A methionine on a loop of the target, a RelE/ParE family toxin from a Gluconobacter type II toxin-antitoxin system, sat at the rim of the binding site. Beside it lay a stretch of hydrophobic strands, which the starting 63-residue minibinder covered with two helices. All structures here were computed, and each outcome reflects a prediction about the interface, with no affinity measured.

Target: MSKLQTVVELPEFIKRVRALMSDDDRMALINMLAAMPDAGISLGGGLRKVRFSREGGGKRGGYRTLYVFGGRQMPLFLLTVFAKNYK

Starting binder: DEEYSEEDQKKIKKIAKEFMKVPEDFFKNNPDLLDKISEDDMDDETLKKLNKLTKQLTYIFEN

A model of the two together, with the target as the first chain:
């Protein structure tokens, strides 16, 4: 059965995303991961990190999101989000 | 600039495996919830465990 990955936002992610991203950017990130849950770089144990920039001409980059994906037998968990650093 | 020490890589993998066990056990016993679960649908004890592990990971990634 083809369906989108269920996504759950954890409290740390909710707090940080409200401070960092517009609702449109937040929804674009969620929709991207629901459609492509393996888009990020694997850090082991199901943990992944993905870079996200919604505006096509992002000059300084975007955001990094930590999430856990272990398959369709459980939700994808959004753990936290960081603004891009220059290092 | 996103390189982590071997010690940090081991910590990250260990914490991630501990994290994964929590929802694996929950959804083995509640398979019907997979399609509609949100943060609000999990009990406070489970959310505290996941949030504690999240903060440990966050600390490593923020230095």

Changes always refer to the binder, and residues on the toxin are marked as the target's.

## Mutant 1: L47R + L57A

In the second helix, L47 grazed target L10, while L57 rested on target L47. The predicted effect was strongly negative, and the binder could not be placed reliably. Alanine may have left a hollow, or arginine may have brought charge too near a hydrophobic surface.

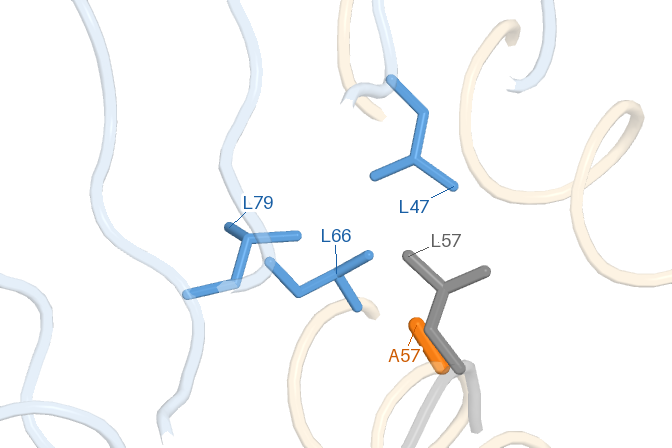
L57A beside target L47, L66 and L79, with the old side chain gray, the new one orange and target residues blue. Here and below, any dashes link polar atoms that lie close in one sampled model; a bond that most other predictions lack is treated as absent in the text.

## Mutant 2: L34Y + I37M

In the connecting loop, L34 lay against target Q73, M74 and P75 and made a backbone hydrogen bond to target T6; I37 touched target P75. The predicted effect was neutral. Tyrosine kept the packing without the bond, and methionine also reached target F77, suggesting room for larger side chains here.

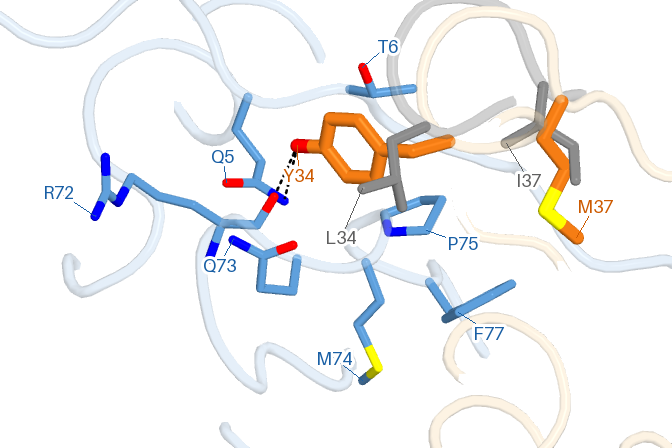
L34Y + I37M near target T6, Q73, M74, P75 and F77.

## Mutant 3: E2D + M42Y

Near the N-terminus, E2 formed salt bridges with target R51 and R64, while loop residue M42 met target F77. This pair had a negligible predicted effect. Aspartate paired with target K49 instead and tyrosine stayed on target F77, apparently an even trade.

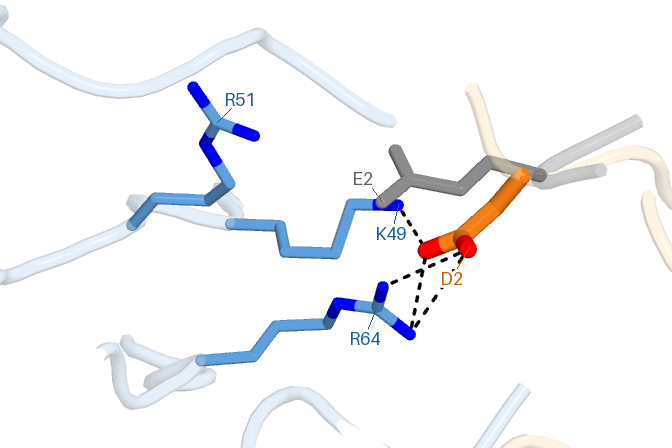
E2D with target K49, R51 and R64.

## Mutant 4: E2Y + I12F

The salt-bridging E2 became aromatic, as did first-helix I12, which had only brushed target L43 and L47. A large negative predicted effect followed. No dependable complex emerged, so lost charge pairing and crowding by phenylalanine both remained possible causes.

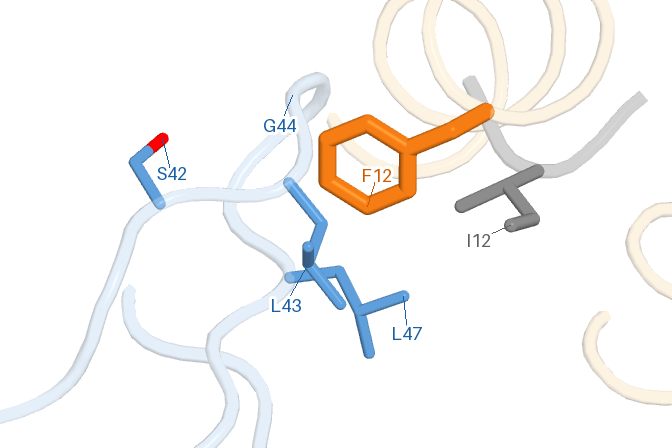
I12F, laid onto the earlier design's pose, near target S42, L43, G44 and L47.

## Mutant 5: E2P + L57Y

Proline replaced E2, the partner of the target's arginines, and tyrosine replaced L57 over target L47. The predicted effect was sharply negative, leaving the binding geometry uncertain. Perhaps a bulky, polar-tipped ring fitted the leucine's space poorly, although the acid was also gone.

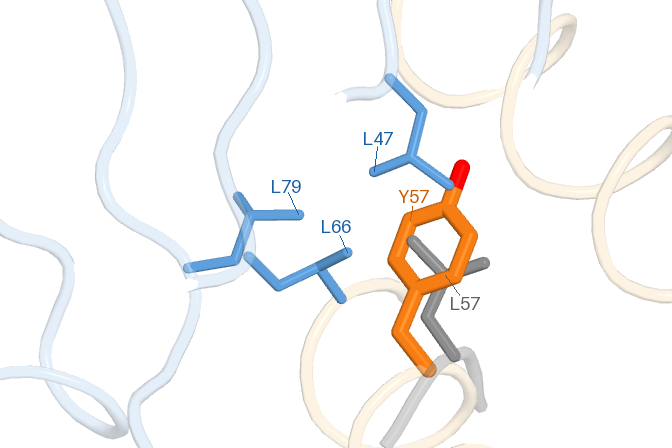
L57Y beside target L47, L66 and L79.

## Mutant 6: M20V + L34Y

First-helix M20 nestled among target G46, V68, G70 and M74, and L34 leaned on the loop carrying target M74. Here the predicted effect was negative, with no trustworthy placement. Since L34Y had been tolerated in mutant 2, the short valine was the likelier cause, though it was not tested alone.

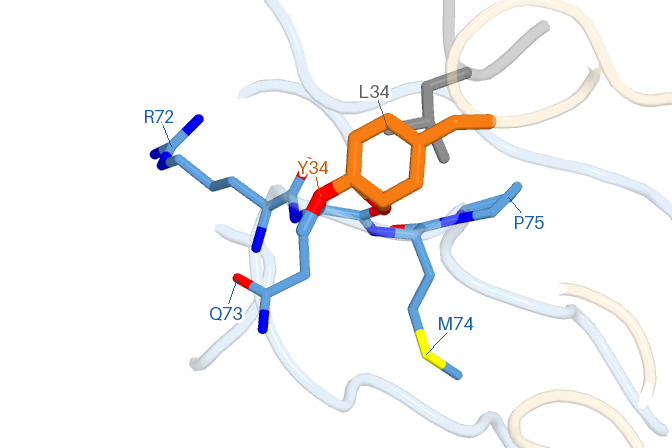
L34Y alongside target R72, Q73, M74 and P75.

## Mutant 7: E2Q + E24V

Two acids were replaced: E2, paired with target R51 and R64, and first-helix E24, which touched target M74. The predicted effect proved heavily negative. The complex was too uncertain to read, but removing negative charge may have weakened the expected attraction to the target's basic residues.

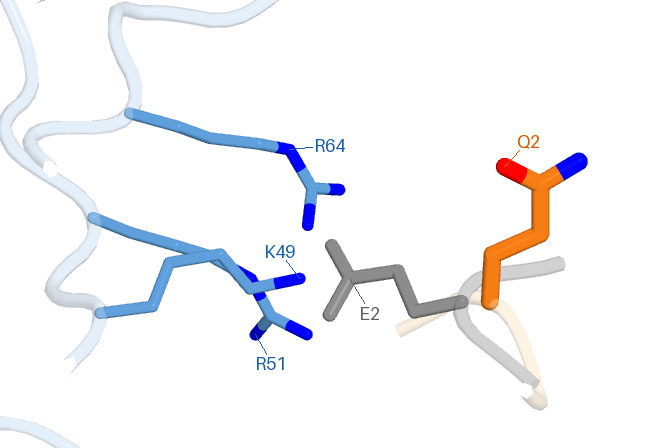
E2Q near target K49, R51 and R64.

## Mutant 8: T54V + T58V

Along the second helix, T54 contacted target E12 and L79, and T58 contacted target F82. Swapping both had a negative predicted effect and left the binder's position unresolved. Valine resembles threonine in shape but lacks its hydroxyl, so polarity may have mattered at one or both sites.

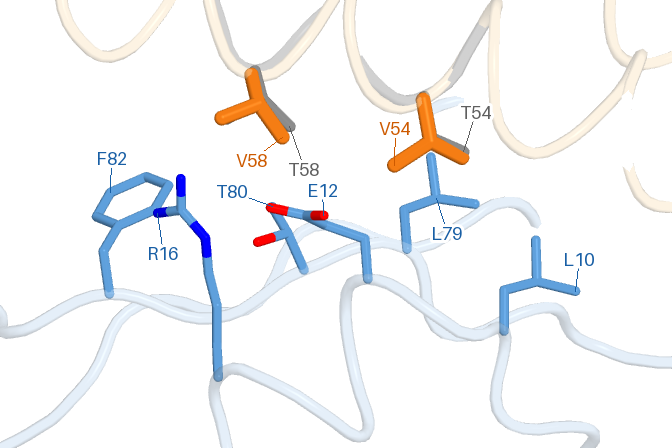
T54V + T58V with target E12, R16, L79 and F82.

## Mutant 9: T54R + F61M

T54 sat by target E12 and L79; farther along the helix, F61 fitted among target L43, L47, L66 and F82. The predicted effect was severely negative. Without a reliable structure, either an oversized arginine or the loss of the ring's broad packing could explain it.

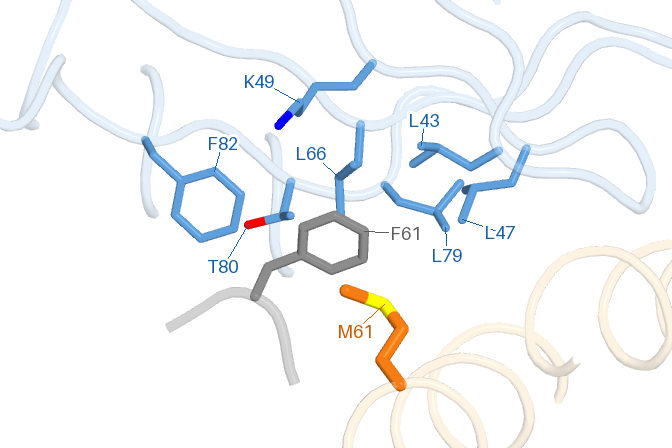
F61M, laid onto the earlier design's pose, among target L43, L47, L66 and F82.

## Mutant 10: M20I + E39T

M20 reached target G46, V68, G70 and M74, while loop residue E39 lay on target P11. The predicted effect was positive, and this mutant replaced the start as the running best. Isoleucine retained target V68 and M74, and threonine only skimmed target V8 and E9. These sparser contacts did not explain the gain.

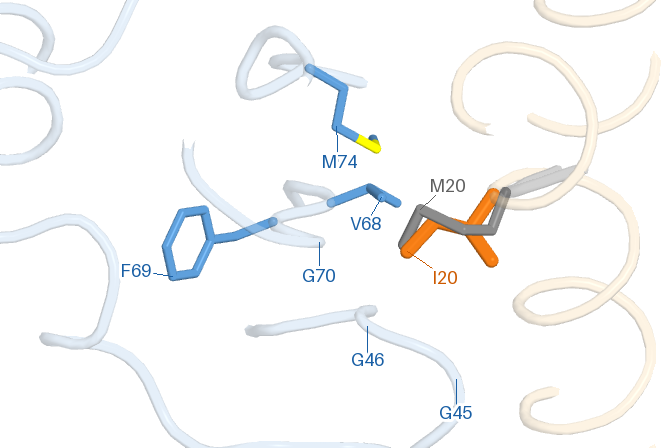
M20I near target G46, V68, G70 and M74.

## Mutant 11: I37N + N51M

In the running best, I37 met target V8 and P75, and second-helix N51 met target P11. With a positive predicted effect, both changes were carried forward. Asparagine lightly touched target T6, V7 and V8, methionine stayed on target P11, and binder L34 regained its backbone bond to target T6. Methionine may have suited the nonpolar proline ring better, but its contribution was not isolated.

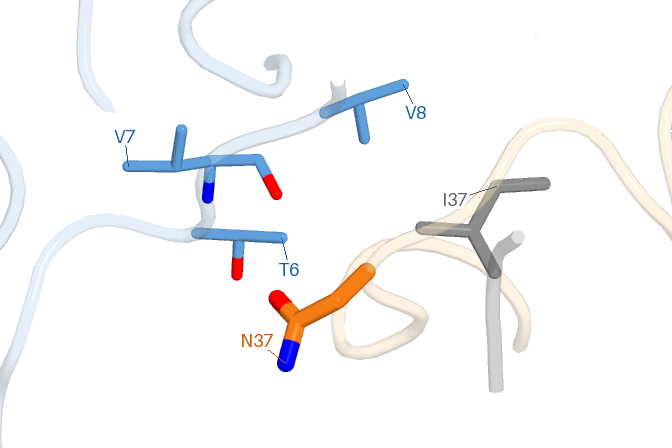
I37N, with the old binder laid onto the new pose, beside target T6, V7 and V8.

## Mutant 12: F19M + L57M

First-helix F19 covered target L10, V68, F77 and L79, while L57 touched target L47 and L79. The pair's predicted effect was strongly negative. M19 lost target L10 and F77, and M57 lost target L79, suggesting that hydrophobic character was not enough without a matching shape.

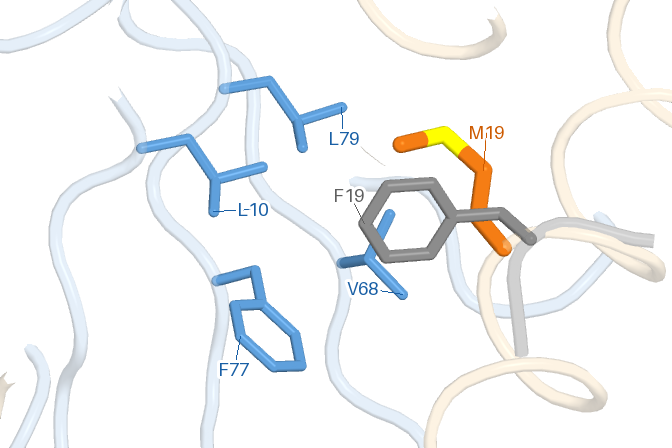
F19M among target L10, V68, F77 and L79.

## Mutant 13: Y4F + K11R

Y4, in the N-terminal loop, hydrogen-bonded to target K49; first-helix K11 had no lasting target partner. The predicted effect came out neutral. Neither new residue engaged the target steadily, so that hydrogen bond appeared dispensable.

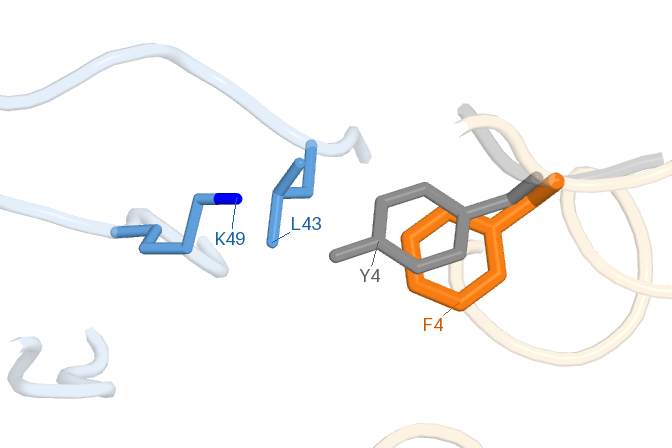
Y4F near target L43 and K49.

## Mutant 14: I20M + P23A

I20, touching target V68, G70 and M74, reverted to methionine, and P23, against target M74 and F77, became alanine. The predicted effect was positive, making this the running best. M20 recovered target G46, A23 kept target M74, and binder F27 gained target M74 and F77. Replacing proline may have relaxed the first helix, though the two changes could not be separated.

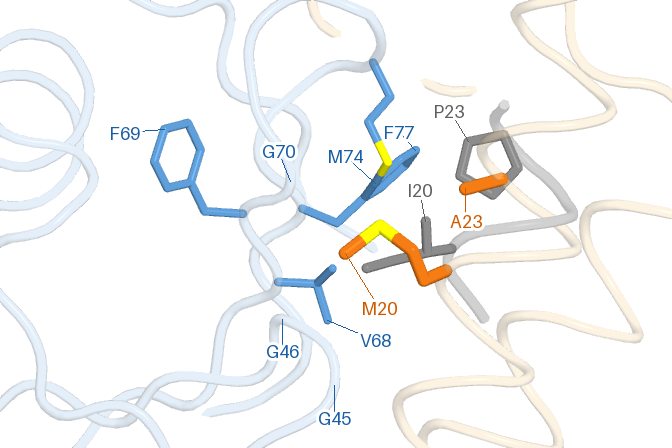
I20M + P23A with target G46, V68, G70, M74 and F77.

## Mutant 15: F19Y + L47E

F19 occupied the patch formed by target L10, V68, F77 and L79, and binder L47 brushed target L10 and P11. A large negative predicted effect resulted. Tyrosine lost target L10, and glutamate found no steady partner. Burying a hydroxyl, or putting an acid near this nonpolar patch, was probably costly.

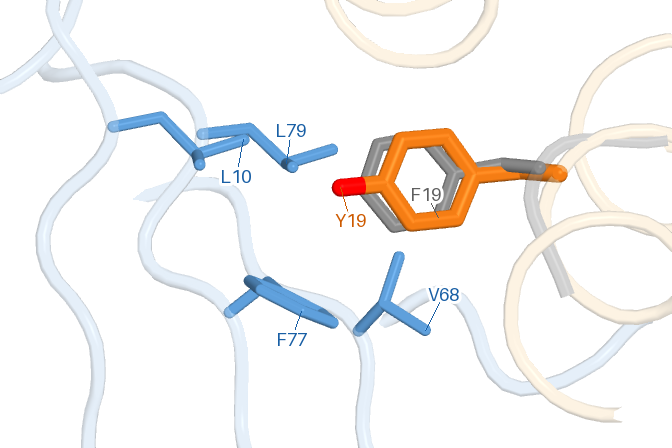
F19Y among target L10, V68, F77 and L79.

## Mutant 16: K17S + M20L

In the first helix, K17 grazed target G45, and M20 spanned target G46, V68, G70 and M74. There was essentially no predicted effect. Serine still grazed target G45 while leucine kept only target M74, suggesting that methionine's full reach was optional.

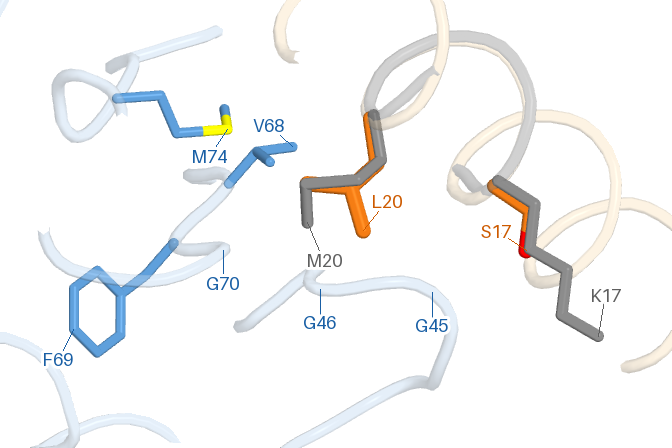
K17S + M20L near target G45, G46, V68 and M74.

## Mutant 17: L34R + E62S

L34 contacted target T6, Q73 and M74, and E62, at the second helix's end, formed a salt bridge with target R16. The predicted effect was neutral. Arginine held only target Q73, and serine merely skimmed target F82, so the lost peripheral contacts seemed to matter little.

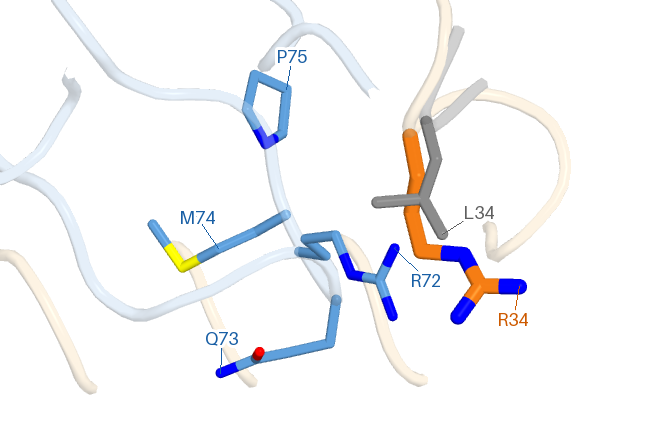
L34R alongside target R72, Q73, M74 and P75.

## Mutant 18: E2R + L50I

By now E2 only brushed target N85, and second-helix L50 had faint contact with target F77. The predicted effect was steeply negative. Arginine had no stable partner, isoleucine met target L10, and binder T54 lost target E12. These contacts offered no clear explanation; repulsion from the target's basic residues or isoleucine's weaker helix preference could have contributed.

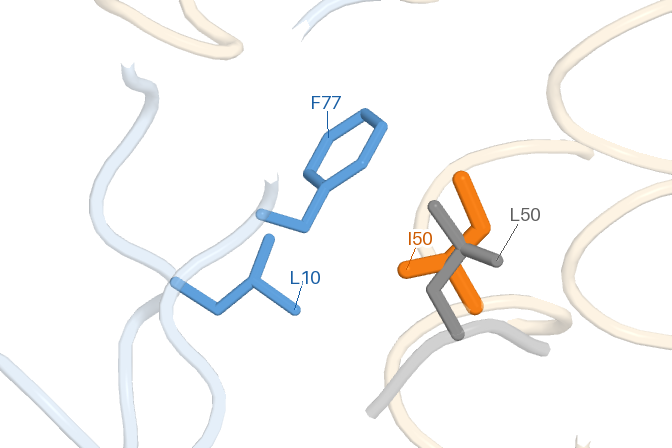
L50I beside target L10 and F77.

## The resulting design

Mutant 14 was the overall best, carrying P23A + I37N + E39T + N51M, with M20 restored. Relative to the start, the predicted effect was strongly positive, and the interface was modelled with confidence.

Final binder: DEEYSEEDQKKIKKIAKEFMKVAEDFFKNNPDLLDKNSTDDMDDETLKKLMKLTKQLTYIFEN

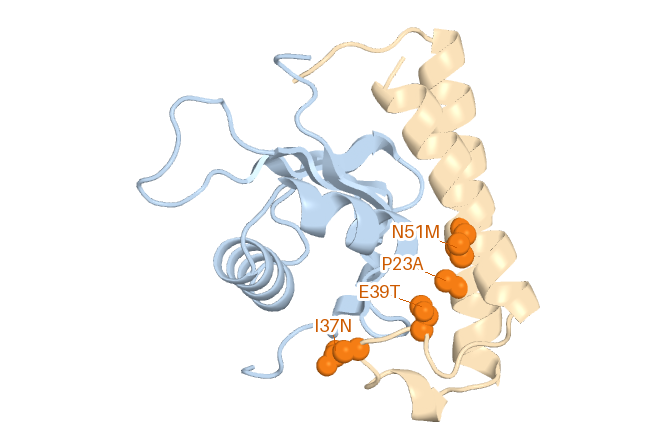
The final complex, with the target pale blue, the binder pale orange and side chains that differ from the start as orange spheres.

## What this target wanted

The predictions favored a hydrophobic core of F19 over target L10, V68, F77 and L79, L57 on target L47, and F61 among target L43, L47, L66 and F82. Every mutant that altered this core fared far worse, although each carried a second change.

Around target M74, the best design used M20, A23 and F27, with isoleucine or leucine also acceptable at 20. It placed M51 on target P11 and polar residues at loop positions 37 and 39. Positions 4, 34, 42 and 62 tolerated substitution.

With the caution that changes came in pairs, the predictions favored keeping an acid at position 2 and threonines at 54 and 58. They argued against methionine or tyrosine at 19, valine at 20, charge at 47, and replacing the leucine at 57 or the ring at 61.